The target was a helix-hairpin-helix domain-containing protein from an Ignavibacteria bacterium, possibly a single domain of it: MAASEDSLKSLKVIPAEDTNTELVFEVIDINTASKEQLTGLPGVGESTAEKIISYRNNNKFRKAEDIMNVKGIGKKKFGKMKNFIKTE

The starting binder was a nanobody of 122 residues: QVQLVESGGGSVQAGGSLRLSCAASGSTSNIRIMGWYRQAPGKQRELVAAINILGSTKYADFVKGRFTISRDNAKNTVYLQMNSLKPEDTAVYYCKAIKSTDDPDYDNYEYWGQGTQVTVSS

Predicted structure:
Amino acid sequence: MAASEDSLKSLKVIPAEDTNTELVFEVIDINTASKEQLTGLPGVGESTAEKIISYRNNNKFRKAEDIMNVKGIGKKKFGKMKNFIKTE
Amino acid sequence: QVQLVESGGGSVQAGGSLRLSCAASGSTSNIRIMGWYRQAPGKQRELVAAINILGSTKYADFVKGRFTISRDNAKNTVYLQMNSLKPEDTAVYYCKAIKSTDDPDYDNYEYWGQGTQVTVSS
């Protein structure tokens, strides 16, 4: 992500009311994250988090895009979460 | 549905302290972010502080060092401890919650409280 303006650089905060629908906190390792951590991702509720965990028990995510192999995570959801996930 | 109820606002002299609380009720599973926003008359609503379910926090630059956000996950409650208050902090303070969802058509749901007035007199 490009750095924000001076006053917001260190926080990466996006105003919520008018133009901001997301806040960036930390990047989640999808191979190791707990169910609770996974539900912190946009578009991932408890059911989808369980599907991610079930998938990775048999298949390591080798790159972030591999999360789209999980039922319920298509290109649109991936595009929204891609900056919040990692595989290492 | 999530309902948010703020409390702890009021009037205080400059240099004083207030502690805001926001309790979430209803369908509170999957609340991934809670935070505080404020709006002074004639100004845009602006972020004050936010905290995610893992406890990571963010603060607006104008707040740094004076306010502390925390949460009690068991009570679904977020707090804002406001110290060294200035007249410029006078505003209505709103609680916000962002809930994740499995719904393929939505990224999340956003919920707002009704706000609590904070007035800081010089």

Residues were numbered sequentially along each chain, not by an antibody scheme. All structures and binding outcomes were computed, and none was measured.

The site comprised a target loop around Phe25, a helix bearing Glu36 and Thr39, the turn from Pro42 to Gly45 with the helix following it, and the nearby Lys76, Lys77 and Lys80. Initially, the binder's CDR1 and CDR2 loops gathered around Phe25, while CDR3 lay along the turn.

The first design changed serine 56 to methionine and asparagine 108 to tryptophan. Ser56 had touched target Phe25 and hydrogen-bonded to Glu26, while Asn108 had no stable partner. With both replacements, predicted binding was enhanced, and the design became the incumbent, the best so far. In a shifted pose, Met56 lay against target Phe25 and Glu26, and Trp108 reached Ile14 and Pro42. Added nonpolar burial probably helped, though neither replacement was tested alone.

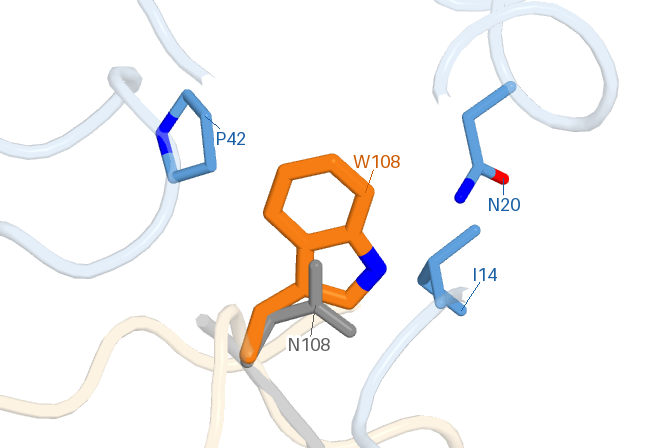
Asparagine 108 (gray) to tryptophan (orange) near target Ile14, Asn20 and Pro42 (blue), with the old binder superposed on the new pose. Throughout, dashed lines are the polar contacts of just the one model drawn; the description keeps to bonds found in a majority of the models.

Aspartate 102 to valine altered a CDR3 residue that hydrogen-bonded to the target backbone from Gly45 to Thr48 and to the Thr48 side chain. Versus the incumbent, this design was predicted to bind far worse. No reliable pose emerged. Aspartate probably capped the exposed amides at the start of the target helix, which valine cannot do.

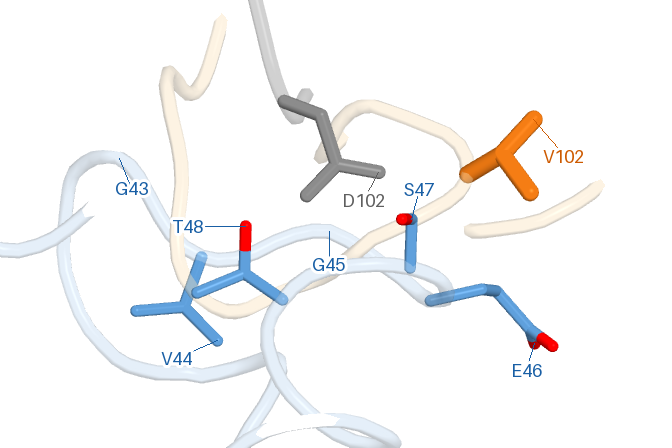
Aspartate 102 to valine, placed on the earlier pose beside target Gly43 to Thr48.

Threonine 57 to isoleucine changed a CDR2 residue that only grazed target Phe25. If adopted, it was expected to roughly match the incumbent, which was retained. Although the pose shifted, isoleucine also only grazed Phe25, suggesting a peripheral position.

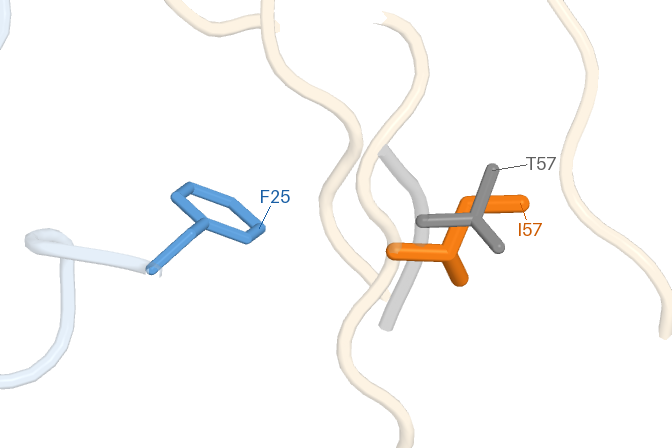
Threonine 57 to isoleucine beside target Phe25.

Threonine 101 to histidine came at a backbone hydrogen bond between CDR3 and target Gly45. In its presence, predicted binding was greatly diminished. The binder could not be placed with confidence, perhaps because the larger ring did not fit so close to the turn.

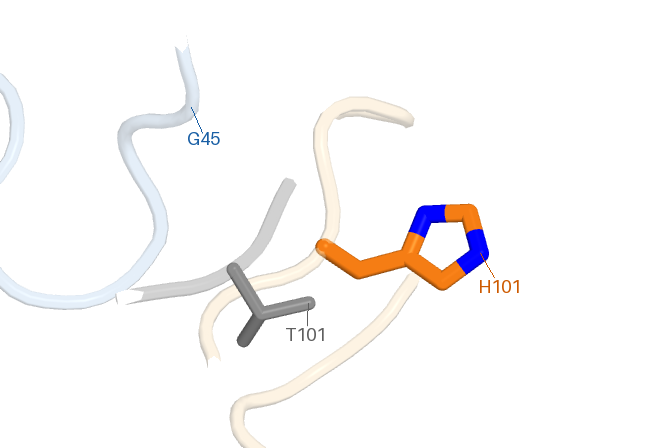
Threonine 101 to histidine beside target Gly45.

Arginine 32 to leucine was paired with methionine 56 to phenylalanine. Arg32 had hydrogen-bonded to target Thr39, and Met56 had touched Phe25 and Glu26. Compared with the incumbent, the pair was predicted to bind worse. Leu32 met Thr39 without the bond, Phe56 touched only Glu26, and binder Ile33 also left Phe25. Either the polar loss or the looser packing could have been responsible.

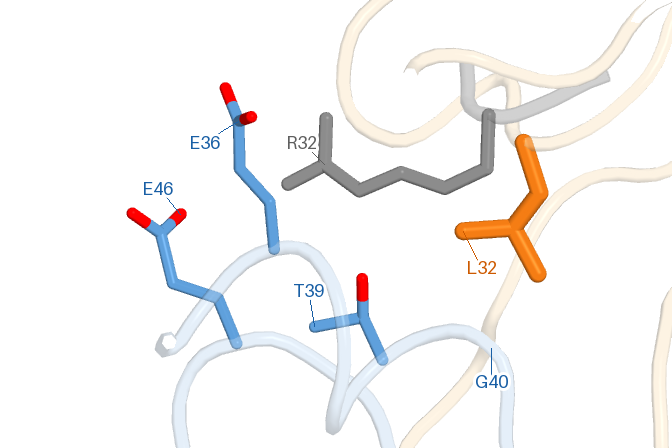
Arginine 32 to leucine near target Glu36, Thr39, Gly40 and Glu46.

Asparagine 52 to arginine and tyrosine 109 to leucine replaced residues resting on target Phe25 and Lys12, respectively. Had they gone ahead, the incumbent was expected to remain the better binder. Arg52 still met Phe25, but Leu109 had no lasting contact, and binder Lys58 lost its bond to the target Val24 backbone. The long arginine may have displaced its neighbours.

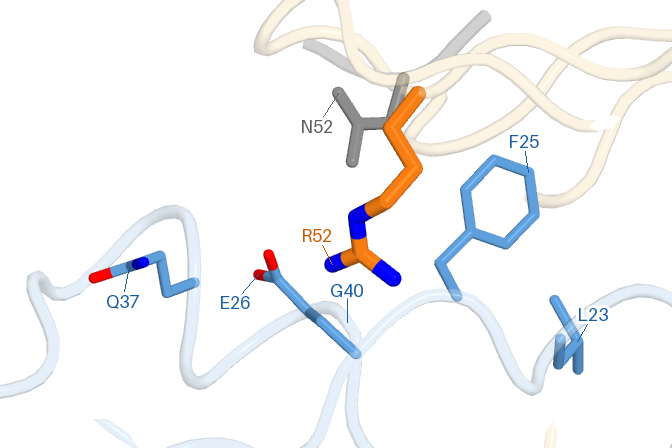
Asparagine 52 to arginine near target Leu23, Phe25, Glu26 and Gln37.

Serine 100 to glycine accompanied glutamate 110 to lysine. Ser100 had touched target Thr39, and Glu110 target Lys12. With these replacements, modelled binding was diminished. Both contacts disappeared, and Lys110 merely brushed target Asp18 and Asn20. A more flexible CDR3 or repulsion from Lys12 could have contributed.

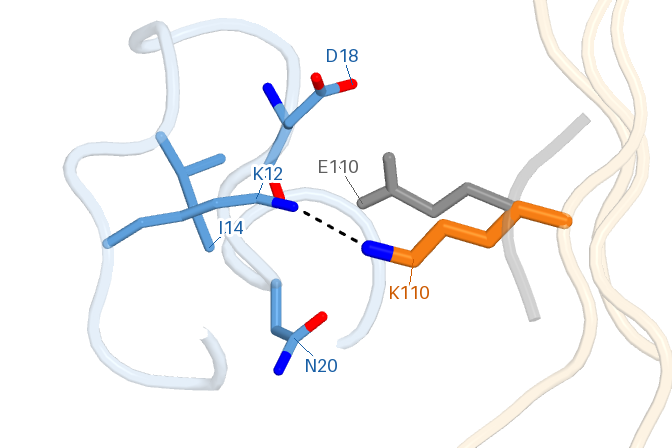
Glutamate 110 to lysine near target Lys12, Ile14, Asp18 and Asn20.

Isoleucine 33 to valine shortened a CDR1 side chain lying against target Leu23 and Phe25. Versus the incumbent, it was predicted to bind better, and it was carried forward. Val33 kept Phe25 as the pose shifted. The smaller residue may have eased the fit, but no new contact explained the gain.

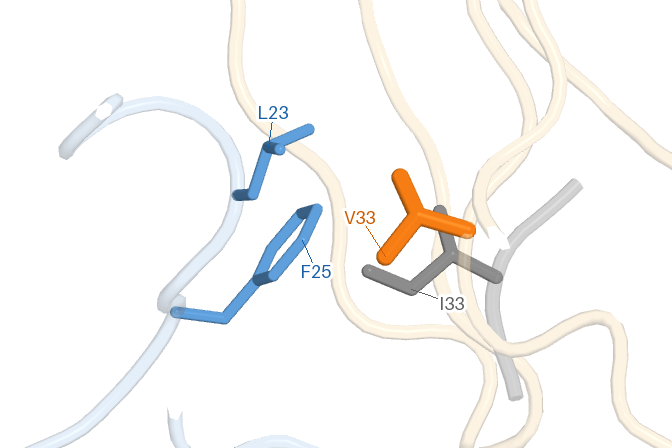
Isoleucine 33 to valine beside target Leu23 and Phe25.

Serine 100 to aspartate came with proline 104 to alanine. Ser100 had lightly touched target Thr39, Val44 and Gly45, and Pro104 had grazed Lys77. If both went ahead, the incumbent was predicted to be much the better binder. No dependable pose was found. A new negative charge near binder Asp102, or loss of the rigid proline, may have distorted CDR3.

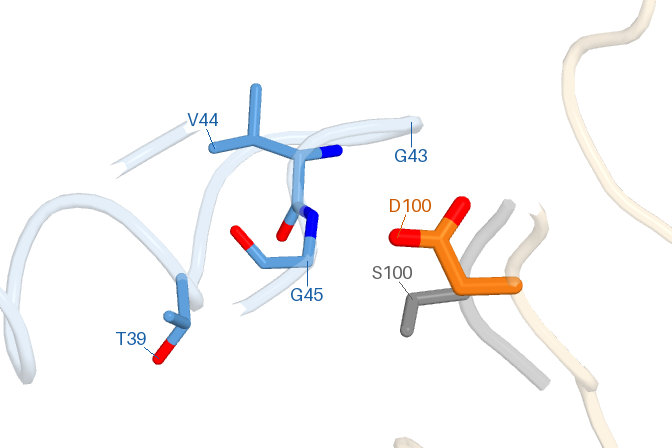
Serine 100 to aspartate near target Thr39, Gly43, Val44 and Gly45.

Lysine 58 to alanine was combined with tyrosine 106 to phenylalanine. Lys58 had hydrogen-bonded to the target backbone at Thr21, Glu22 and Val24, while Tyr106 skimmed Gly43. In the presence of both replacements, predicted binding was diminished. Ala58 only brushed target Leu11, Val13 and Phe25, and Phe106 still skimmed Gly43. Loss of the lysine's bonds seemed the likelier cause.

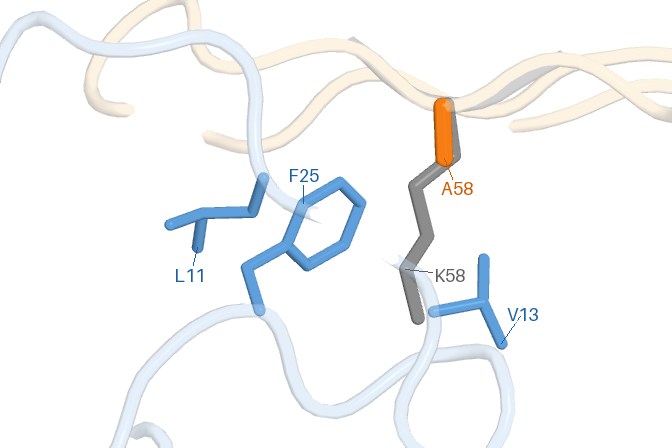
Lysine 58 to alanine near target Leu11, Val13 and Phe25, with the old binder superposed on the new pose.

Tyrosine 106 to lysine was paired with aspartate 107 to phenylalanine. Tyr106 had grazed target Gly43, while Asp107 touched Pro42, formed a salt bridge with Lys80 and shared a backbone hydrogen bond with Gly43. Versus the incumbent, this design was predicted to bind better, and it took over. Lys106 only brushed target Gly43 and Lys77, whereas Phe107 kept the backbone bond and lay against Pro42, Lys76, Lys77 and Lys80. Binder Lys96 and Glu110 also gained hydrogen bonds to target Asn20. Packing a ring against the lysines' hydrocarbon stems may have outweighed the lost salt bridge, although neither replacement was isolated.

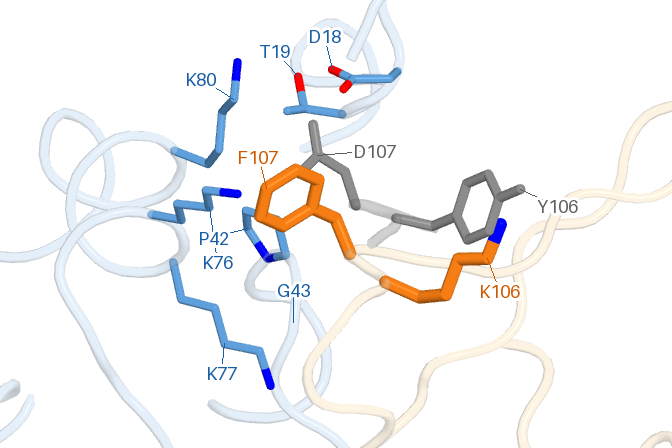
Aspartate 107 to phenylalanine and tyrosine 106 to lysine near target Pro42, Gly43, Lys76, Lys77 and Lys80.

Valine 33 to isoleucine accompanied lysine 58 to alanine. Val33 had rested on target Leu23 and Phe25, and Lys58 had bonded to the Glu22 and Val24 backbone. If adopted, the pair was expected to bind worse than the incumbent. Ile33 kept both partners, but Ala58 met only target Leu11, and binder Tyr37 lost its hydrogen bond to Glu22. Both replacements may have contributed, since valine had earlier been preferred.

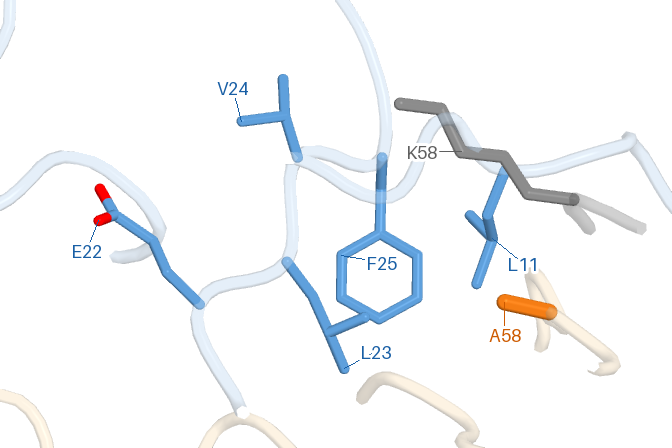
Lysine 58 to alanine near target Leu11 and Glu22 to Phe25.

Lysine 58 to alanine was then made alone, at a residue that touched target Phe25 and bonded to the Glu22 and Val24 backbone. In its presence, computed binding was diminished. Ala58 scarcely reached target Leu11 and Phe25. The long lysine probably secured this loop by donating hydrogen bonds to its carbonyls, which a methyl group cannot do.

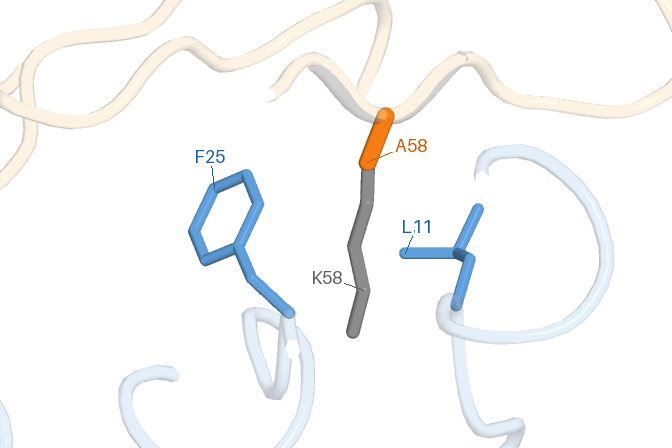
Lysine 58 to alanine near target Leu11 and Phe25, with the old binder superposed on the new pose.

Aspartate 102 to phenylalanine was combined with phenylalanine 107 to isoleucine. Asp102 had hydrogen-bonded to target Gly45, Ser47 and Thr48, and Phe107 had covered Pro42 and the lysine cluster. Versus the incumbent, the design was predicted to bind far worse. It yielded no trustworthy pose. Loss of the presumed helix cap could have sufficed, as with valine, leaving the isoleucine's effect unknown.

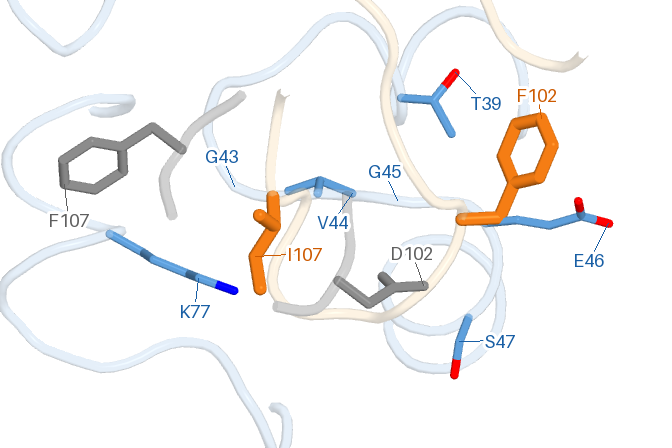
Phenylalanine 107 to isoleucine and aspartate 102 to phenylalanine, placed on the earlier pose near target Gly43 to Ser47 and Lys77.

Isoleucine 53 to arginine came with phenylalanine 107 to valine. Ile53 had touched target Glu36, and Phe107 had spanned Pro42 and the lysine cluster. If these went ahead, the incumbent was expected to remain the better binder. Arg53 gained a salt bridge with Glu36, while Val107 kept Pro42, Lys80 and the Gly43 bond but lost Lys76 and Lys77. The new ion pair may not have repaid the reduced packing.

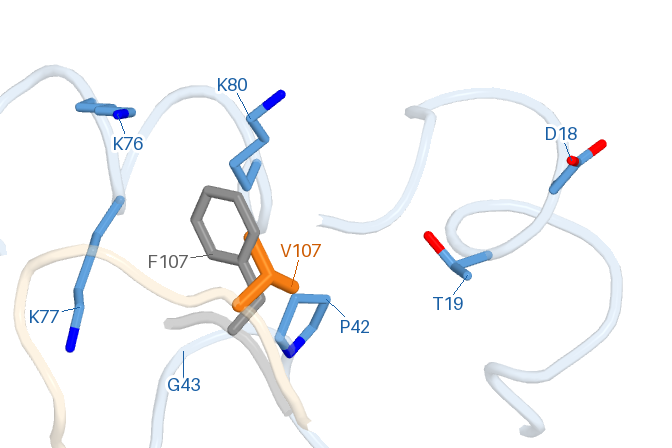
Phenylalanine 107 to valine near target Pro42, Gly43, Lys76, Lys77 and Lys80.

Threonine 101 to asparagine was paired with aspartate 103 to glycine. Thr101 had shared a backbone bond with target Gly45, and Asp103 had grazed Lys77. With both replacements, predicted binding was greatly diminished. The binder's placement became uncertain. Branched threonine may have held a loop shape that neither asparagine nor histidine supported, though glycine could also have loosened CDR3.

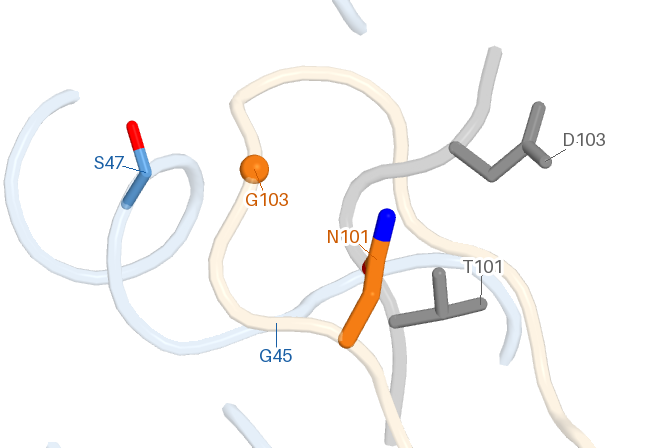
Threonine 101 to asparagine and aspartate 103 to glycine, placed on the earlier pose near target Gly45 and Ser47.

Asparagine 52 to serine shortened a CDR2 residue resting on target Phe25. Versus the incumbent, it was predicted to bind worse. Ser52 still touched Phe25, but binder Ile53 left target Glu36. Asparagine may have been the size that best positioned its neighbours, a reading consistent with the earlier arginine design.

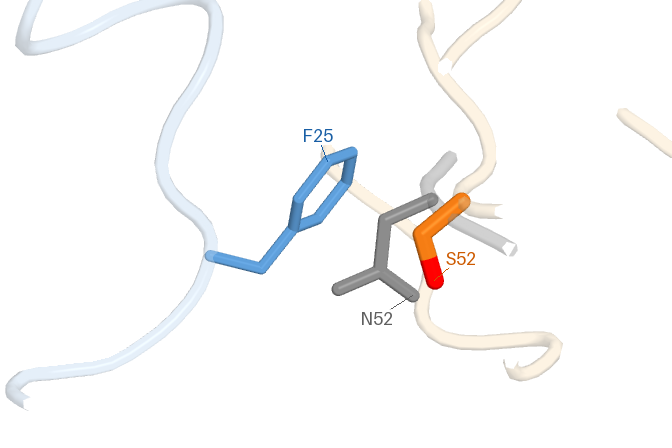
Asparagine 52 to serine beside target Phe25.

The best design overall carried isoleucine 33 to valine, serine 56 to methionine, tyrosine 106 to lysine, aspartate 107 to phenylalanine and asparagine 108 to tryptophan. It was predicted to bind far better than the starting nanobody, with moderate confidence in the modelled interface. Its sequence was: QVQLVESGGGSVQAGGSLRLSCAASGSTSNIRVMGWYRQAPGKQRELVAAINILGMTKYADFVKGRFTISRDNAKNTVYLQMNSLKPEDTAVYYCKAIKSTDDPDKFWYEYWGQGTQVTVSS

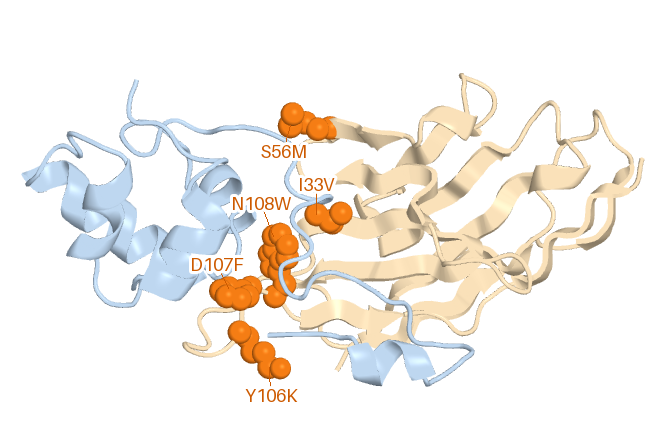
The final complex, with the target in pale blue, the binder in pale orange and the replaced side chains as orange spheres.

The predictions favored a binder anchored at the target's turn and following helix by Thr101 and Asp102, the latter offering a carboxylate to backbone amides. Every design that altered either lost a reliable pose. Aromatic residues at binder positions 107 and 108 appeared to suit the surface around target Pro42, with Phe107 reaching the lysine cluster and Trp108 finally meeting Asn20, Val24 and Leu41, though each arrived alongside another replacement.

Around target Phe25, the predictions favored a compact valine at binder position 33, asparagine at 52, a hydrogen-bonding lysine at 58 and, less certainly, a flexible methionine at 56. Position 57 tolerated isoleucine without benefit. They argued against nonpolar residues at 102 and shortening 52 or 58, and, from paired replacements only, against smaller side chains at 107 or disturbing Ser100 and Pro104.